The target was a DUF5615 domain-containing protein from Halobacteria, and the sequence used may represent a single domain of it. The binding site lay toward its C-terminus, taking in a helical stretch from Glu83 to Leu94, the segment that follows through Pro96 and Asp100, and a strand from Val104 to Trp106. The binder was a nanobody, numbered here sequentially along its chain and not by an antibody scheme. All structures and binding outcomes were computational estimates, and none was measured.

Target sequence: MSYRVLVGENLDPQTALFLRNRGHDALHVSEVLGSGTEDDAIAKYAREQEYVILTNDRDFVALERTHELKVVLATDNDMPAHEIANTVDELAELVPESTDLGRVTWV

Starting nanobody: QVQLQESGGGLVQAGGSLRLSCAASGSIFSIKGMGWYRQAPGKQREFVAISGRRRTLYAGSVKGRFTISRDNAKNTVYLQMNSLEPEDTAVYYCNVVTRSSQYWGQGTQVTVSA

In silico complex, binder last:
């Protein structure tokens, strides 16, 4: 039905707003952890709060501390925020249980 | 309701290929997506690939090795699995998503030997 989504620092905060408008529980990292928050703290927050992380940062995905998280990796850095949100919304429609996502899902 | 018939599983050596198919019948008019999940022994079921109306989505662990395709005239989805690894060993389930429900195949075993 809906996802819990933590939107990474490198993505436009509007992405979280577009996702919320579609009924997802979405926050941008800056809304909860402040700018410049270290990757360890972001990963811990997402794990404890059961967020799927939405990011375009391939280096974040490669970190060992993120291996138990569910990450949706946006691969087109030029995609506008509303299209990123549309893609995640279609992912949630097609995979209704975010617990069925593997470690990384490419979108 | 929707009925699903899977085929194509089996035993294959690492590096080999298999092609899974799944045909949908019954109340097929509201299908939004057709795809595949898998479940290895002792592990949680995981999404593999799905073909939706607008987008095709893949799990990162299979991207580049597996290709999903769809024949809408036959309401059939296929999963071409190349460069298979022992970690791909699992029961693979066809999945169909409609506006109101999900439907699941019976599962087909894929076993990849070293």
């Amino acid at each position: 039905m809906s996802y819990r989504v933590l939107v990474g620092e490198n993505l436009d905060p509007q992405t979280a707003l577009f996702l919320r408008n579609r009924g997802h529980d979405a926050l941008h990292v800056s809304e909860v952890l402040g700018s410049g928050t270290e990757d360890d703290a972001i990963a811990k927050y997402a794990r404890e709060q059961e967020y799927v992380i939405l990011t375009n940062d391939r280096d974040f995905v490669a970190l060992e501390r993120t291996h138990e998280l569910k990450v949706v990796l946006a691969t087109d850095n030029d995609m506008p925020a509303h299209e990123i949100a549309n893609t995640v919304d279609e992912l949630a429609e097609l995979v209704p249980e975010s617990t069925d996502l593997g470690r990384v899902t490419w979108v | 309701q929707v009925q699903l018939q899977e085929s194509g599983g089996g035993l294959v050596q690492a590096g080999g290929s298999l092609r899974l198919s799944c045909a949908a019948s019954g109340s097929i008019f509201s299908i939004k997506g057709m795809g595949w999940y898998r479940q290895a022994p002792g592990k949680q079921r995981e999404f593999v690939a799905i073909s939706g109306r607008r987008r095709t989505l893949y799990a990162g662990s299979v991207k580049g090795r597996f290709t999903i395709s769809r024949d809408n005239a036959k309401n059939t989805v296929y999963l071409q699995m190349n460069s298979l690894e022992p970690e791909d060993t699992a029961v693979y389930y066809c999945n169909v998503v409609t506006r109101s429900s999900q439907y699941w195949g019976q599962g087909t075993q894929v076993t990849v030997s070293a």

Each round altered the parent, the best design up to that point, and was compared with it.

## Round 1: K32T/R53A

In the binder's CDR1, Lys32 lay against the target's Glu93 and formed a salt bridge with it, while Arg53 in CDR2 only grazed Glu90. Introducing K32T/R53A was predicted to weaken binding. Thr32 merely brushed Leu94, Ala53 made no lasting contact, and the binder's Val97 came away from Leu94. Losing the Glu93 charge pair was a plausible cost, which a new salt bridge from Arg54 to Glu90 apparently did not offset.

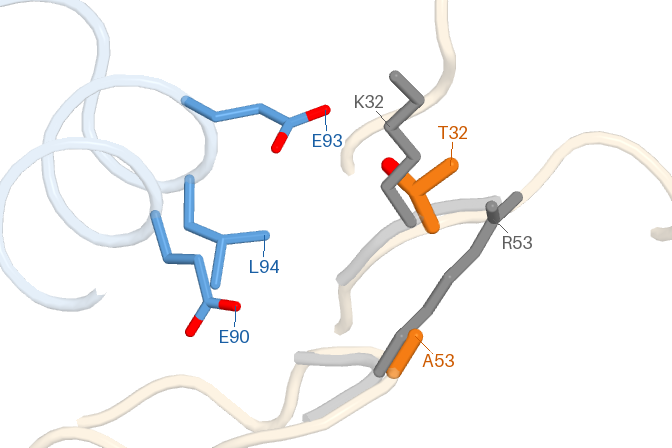
K32T/R53A is shown near the target's Glu90, Glu93 and Leu94, with old side chains in gray, new ones in orange and target residues in blue. The close-ups each come from a single predicted structure, whose polar contacts are dashed; the description keeps to bonds found in a majority of the models.

## Round 2: R54Y/Q102D

The binder's Arg54 hydrogen-bonded through its backbone to the target's Glu90, and Gln102 in CDR3 rested on Pro96. R54Y/Q102D gave essentially no predicted change from the parent. Tyr54 kept the bond and leaned on Glu90, to which the backbones of Arg53 and Arg55 now also bonded, but Asp102 scarcely reached Pro96. Gains and losses may have cancelled.

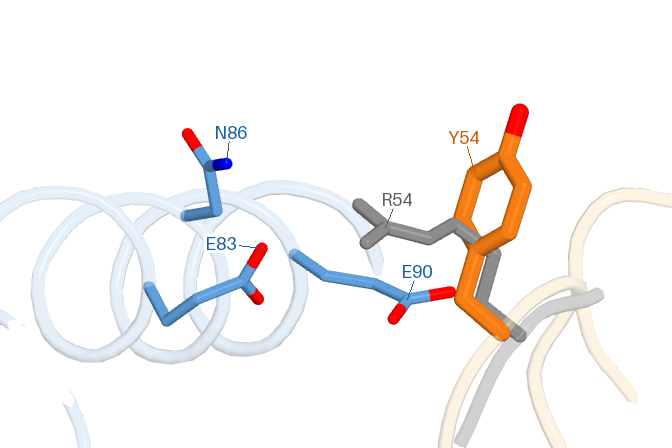
R54Y is shown beside the target's Glu83, Asn86 and Glu90.

## Round 3: G33S/L57T

The binder's Gly33 lay at the edge of the target's Leu94, and Leu57 in CDR2 packed against Leu91. Swapping in G33S/L57T left a far weaker predicted binder, which could not be placed reliably on the target. Serine may have crowded a tight space, or the shorter, more polar threonine may have covered Leu91 poorly.

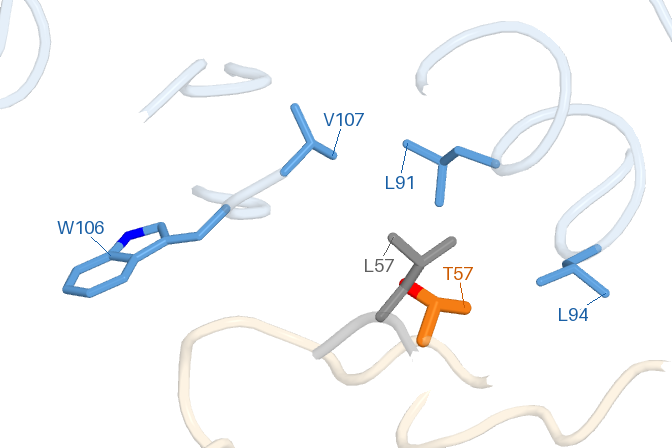
L57T is shown with the target's Leu91, Leu94, Trp106 and Val107.

## Round 4: R54E/Q102D

The binder's Arg54, backbone-bonded to Glu90, and Gln102, resting on Pro96, were changed again. As a variant of the parent, R54E/Q102D was a weaker binder in the model. Glu54 retained the backbone bond, and Asp102 again had little contact with Pro96. Since only position 54 differed from round 2, glutamate suited it less well than tyrosine, probably because it brought negative charge to an acidic helix.

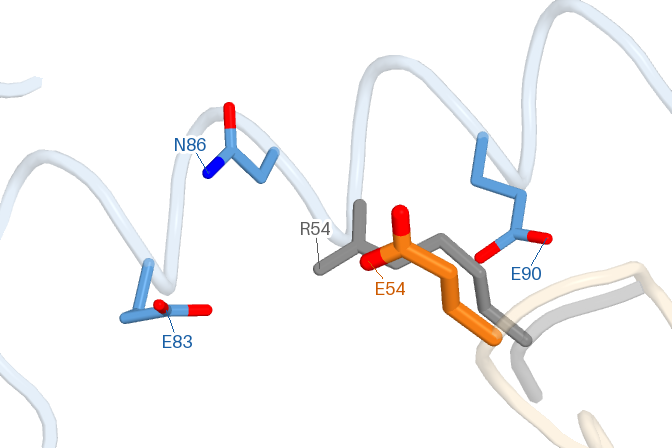
R54E is shown beside the target's Glu83, Asn86 and Glu90.

## Round 5: V97F/Q102V

In the binder's CDR3, Val97 packed against the target's Leu94 and Gln102 against Pro96. With V97F/Q102V, predicted binding weakened sharply, and no dependable model of the complex emerged. Phenylalanine may have been too bulky for the space beside Leu94, although the valine at 102 could also have contributed.

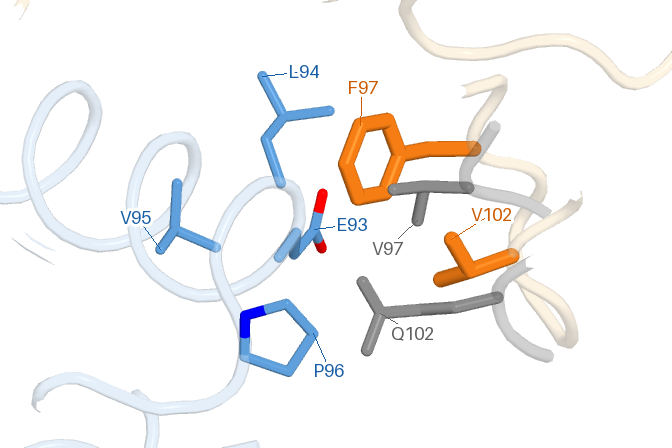
V97F/Q102V is shown with the target's Glu93, Leu94, Val95 and Pro96.

## Round 6: A59T/Q102R

The binder's Ala59 made only glancing contact with the target's Val104, while Gln102 lay on Pro96. A59T/Q102R was a predicted improvement and became the parent. Thr59 hydrogen-bonded to the backbone of Val104, and Arg102 to that of Leu94 while staying on Pro96. The backbones of Arg53 and Arg55 also engaged Glu90. Arginine is well suited to reaching the free carbonyls at the end of a helix, but either change could have supplied the gain.

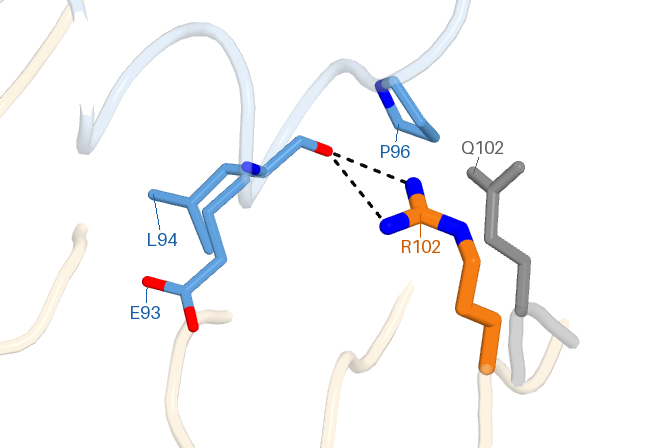
Q102R is shown with the target's Glu93, Leu94 and Pro96.

## Round 7: R54H/Y58L

The binder's Arg54 bonded through its main chain to Glu90, and Tyr58 paired backbone to backbone with the target's Trp106. Swapping in R54H/Y58L produced a stronger predicted binder, which was carried forward. Both bonds survived, as might be expected of main-chain contacts, and His54 also rested against Glu90. In the framework, Tyr37 bonded to the backbone of Leu94, and Phe47 met Leu101 and Thr105. The binder may have seated more closely, though neither change was tested alone.

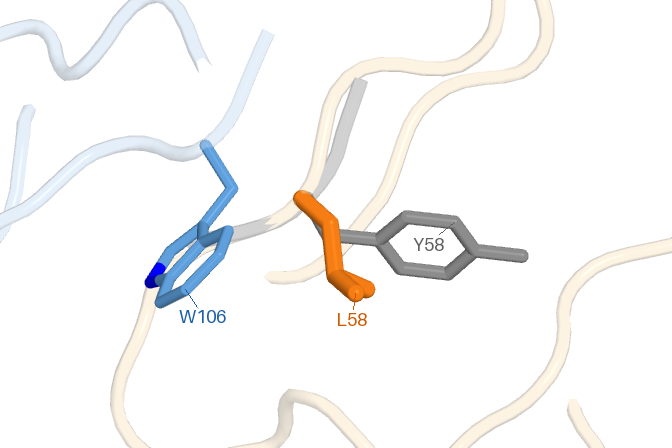
Y58L is shown beside the target's Trp106.

## Round 8: K32S/R102Y

The binder's Lys32 held its salt bridge to Glu93, and Arg102 now bonded to the backbones of Glu93 and Leu94 while lying on Pro96. K32S/R102Y was computed to bind more weakly than the parent. Ser32 formed no salt bridge. Tyr102 kept the Glu93 bond and the Pro96 contact, but both it and Tyr37 were left without a bond to Leu94. Together with round 1, this suggested a role for Lys32, although both rounds also removed an arginine.

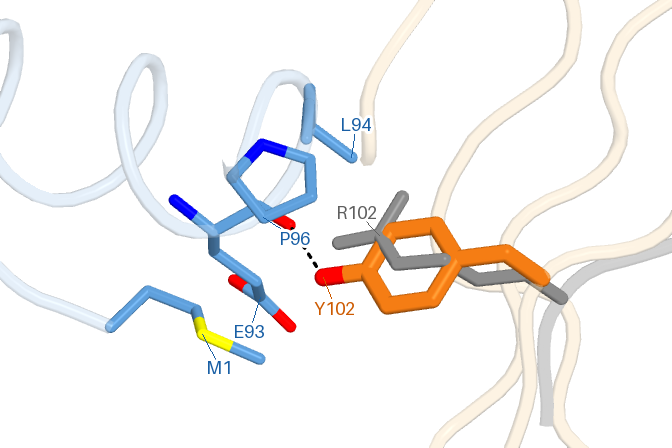
R102Y is shown with the target's Met1, Glu93, Leu94 and Pro96.

## Round 9: R53K/R55N

The binder's Arg53 was backbone-bonded to Glu90. Arg55 formed salt bridges with Glu83 and Glu90, and both touched and hydrogen-bonded to Thr87. With R53K/R55N, predicted binding stayed about the same, and the parent was kept. Lys53 preserved the backbone bond, while Asn55 lay on Thr87 and bonded to Glu90 through backbone and side chain. Neutral hydrogen bonds apparently could stand in for these salt bridges.

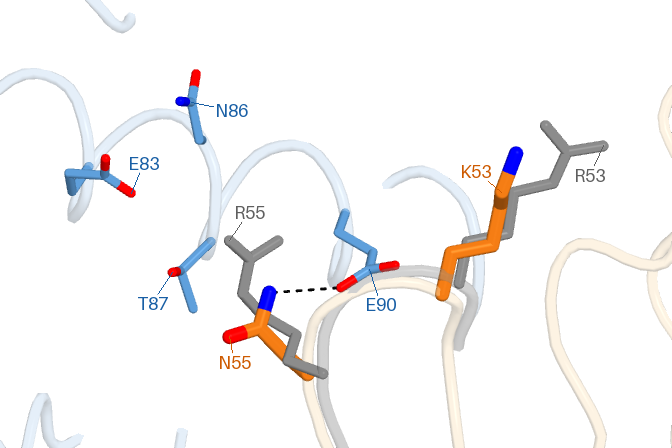
R53K/R55N is shown with the target's Glu83, Asn86, Thr87 and Glu90.

## Round 10: R53I/L57Y

The binder's Arg53 met Glu90 through its backbone, and Leu57 by now sat against the target's Leu91, Leu94 and Val107. R53I/L57Y improved on the parent in the prediction and replaced it. Ile53 kept the backbone bond. Tyr57 retained the hydrophobic contacts, extended to Thr87 and Glu90, and hydrogen-bonded to Glu90 and the Thr87 backbone. Arg55 reached Met79, while the framework contacts gained in round 7 lapsed. A ring tipped with a hydroxyl seemed well matched to this oily patch with a polar rim, though Ile53 may have shared the credit.

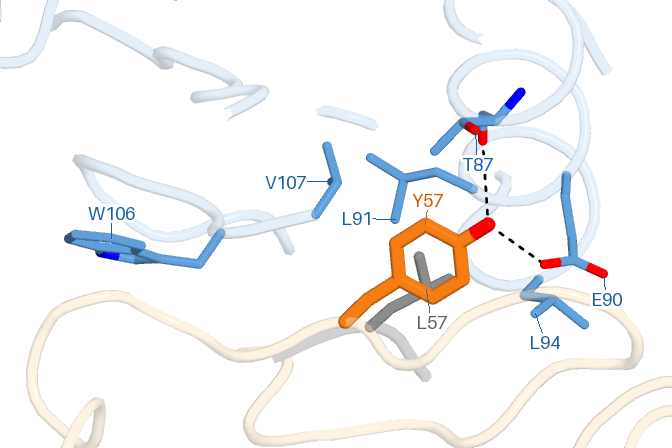
L57Y is shown among the target's Thr87, Glu90, Leu91, Leu94, Trp106 and Val107.

## Round 11: I53P/Y57W

The binder's Ile53 was backbone-bonded to Glu90, and Tyr57 both covered the patch around Leu91 and bonded to its rim. Swapping in I53P/Y57W left a much weaker predicted binder. Trp57 packed broadly, even reaching Thr105, but made no hydrogen bonds. Proline has no backbone NH to donate, and the bonds to Glu90 vanished at 53, 54 and 55 alike. Broad packing seemingly could not replace this polar network.

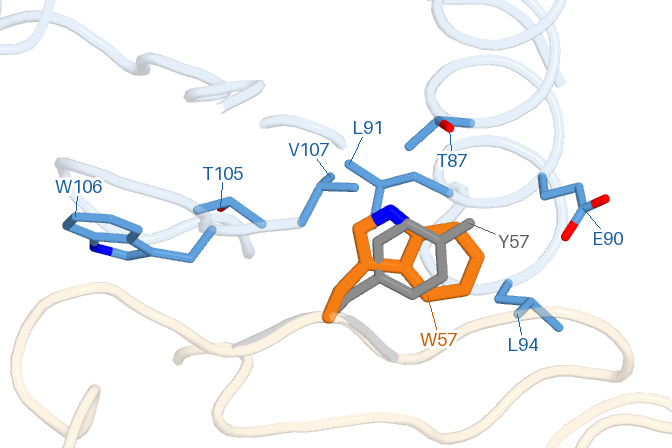
Y57W is shown among the target's Thr87, Glu90, Leu91, Leu94, Thr105, Trp106 and Val107.

## Round 12: G33Y/Y57R

The binder's Gly33 skirted the target's Leu94, and Tyr57 lay between the helix and Val107. G33Y/Y57R was predicted to be a far poorer binder, with no trustworthy placement on the target. A ring at 33 may have clashed, or arginine may have put charge against the hydrophobic patch. As in round 3, the effects at 33 and 57 could not be separated.

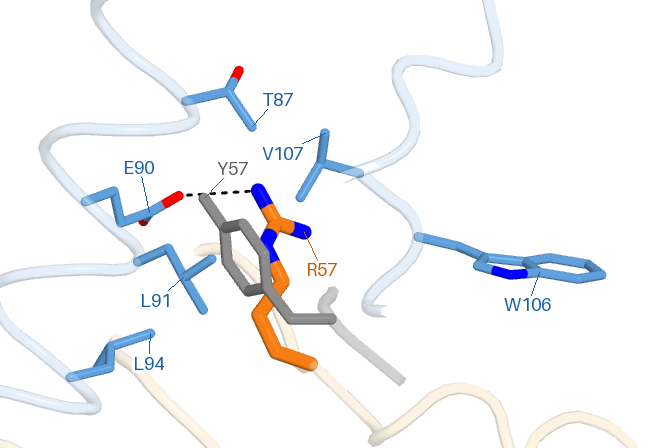
Y57R is shown with the target's Thr87, Glu90, Leu91, Leu94, Trp106 and Val107.

## Round 13: G52K/Y57V

The binder's Gly52 lightly touched Glu90 and Leu94, close to where Tyr57 packed and bonded. On introducing G52K/Y57V, modelled binding fell steeply. Lys52 gained a salt bridge to Glu90 and lay on Leu94, but Ile53 and His54 lost their backbone bonds to Glu90, and Val57 had no steady partner. The added side chain probably displaced the loop, while valine seemed too short to fill the tyrosine's place.

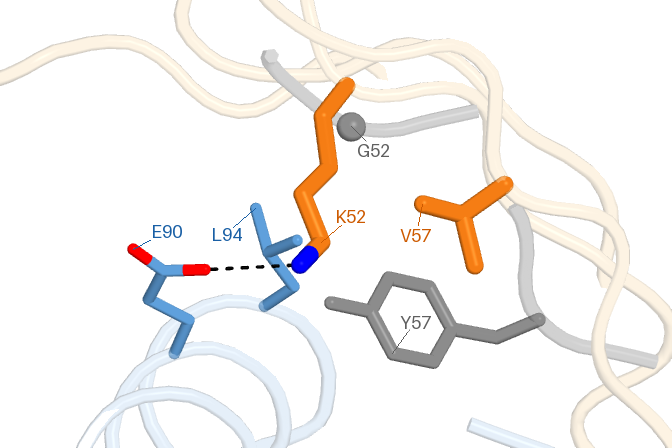
G52K/Y57V is shown near the target's Glu90 and Leu94, with the old binder laid onto the new pose.

## Round 14: I50M/T59S

The binder's Ile50 packed against Leu94, while Thr59 by this stage only brushed the target's Gly102 and Val104. I50M/T59S was computed to be about level with the parent, which was retained. Met50 still covered Leu94 and Ser59 still grazed Val104, although His54 no longer leaned on Glu90. Both changes were conservative and probably preserved the local fit.

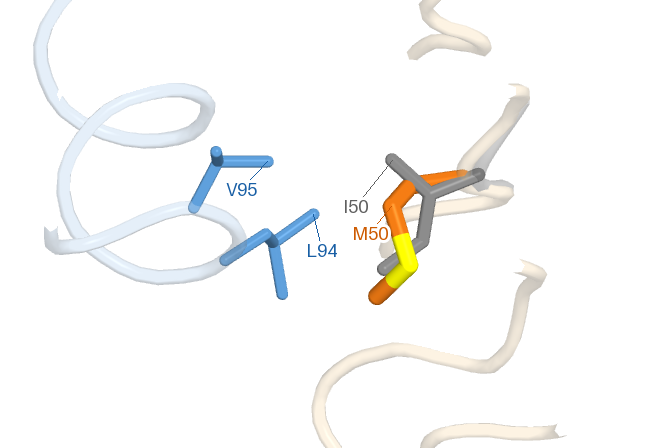
I50M is shown beside the target's Leu94 and Val95.

## Round 15: R55N/Y57N

The binder's Arg55 lay on Met79 and Thr87, paired with Glu83 and was backbone-bonded to Glu90, and Tyr57 occupied the patch around Leu91. Swapping in R55N/Y57N gave a weaker predicted binder. Asn55 lost steady contact, and Asn57 only skimmed Trp106. The binder shifted, with His54 leaving Glu90 and Leu58 giving up its Trp106 bond to settle on Leu91. Because Asn55 had been tolerated in round 9, albeit in an earlier parent, the small, polar residue at 57 was the likelier cause.

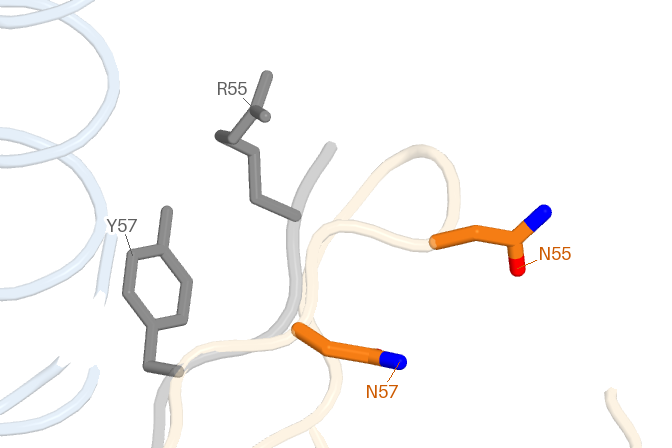
R55N/Y57N is shown with the old binder laid onto the new pose and no target residue close enough to draw.

## Round 16: G52R/N95I

The binder's Gly52 sat just within reach of Glu90 and Leu94, and Asn95 in CDR3 grazed Leu94. As a variant of the parent, G52R/N95I was expected to bind far more weakly. Arg52 lay against both target residues and formed a salt bridge with Glu90, while Ile95 made no lasting contact. Ile53 and His54 again lost their bonds to Glu90, this time with Tyr57 present. The echo of round 13 suggested that a long side chain at 52 disrupted the loop's grip.

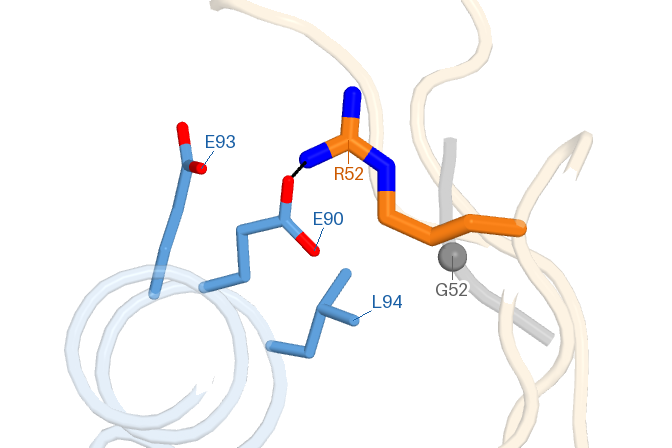
G52R is shown with the target's Glu90, Glu93 and Leu94.

## What the predictions favored

The best design overall came from round 10 and carried R53I/R54H/L57Y/Y58L/A59T/Q102R. It was predicted to bind far better than the starting nanobody, with a confidently modelled interface.

Final nanobody: QVQLQESGGGLVQAGGSLRLSCAASGSIFSIKGMGWYRQAPGKQREFVAISGIHRTYLTGSVKGRFTISRDNAKNTVYLQMNSLEPEDTAVYYCNVVTRSSRYWGQGTQVTVSA

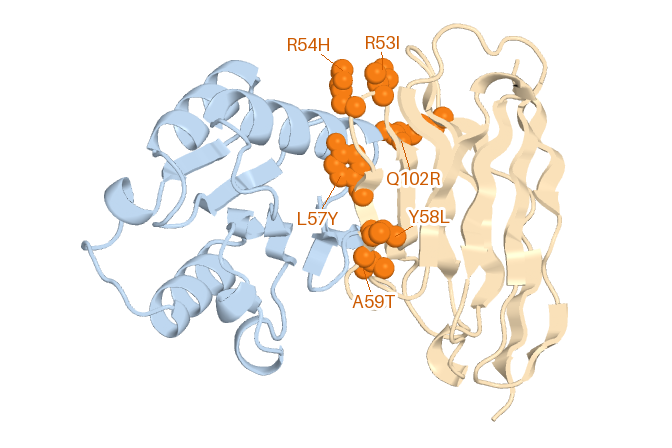
The whole final complex is shown with the target in pale blue, the binder in pale orange and the side chains that differ from the start as orange spheres.

The predictions favored a CDR2 loop that held the target's Glu90 through the backbone at binder positions 53 to 55, with glycine at 52. Side chains there could vary, and the best design had isoleucine, histidine and arginine. At 57 the favored residue was tyrosine, covering Leu91, Leu94 and Val107 while bonding to Thr87 and Glu90. Aliphatic residues at 50 and 97 also met Leu94, and Lys32 and Arg102 supplied positive charge and hydrogen bonds at the helix end. The binder's Arg45 salt bridge to Asp100, and backbone bonds from 47, 58 and 60 to Asp100, Trp106 and Val104, persisted from start to finish, although their importance was not tested directly.

The models argued against long side chains at 52, proline at 53, an acid at 54, and replacing Tyr57 or Lys32. Designs that enlarged Gly33 or Val97 also fared poorly. Because changes came in pairs, most of these cautions remained inferences, but new salt bridges to Glu90 never rescued a design that had lost the loop's backbone hold on it.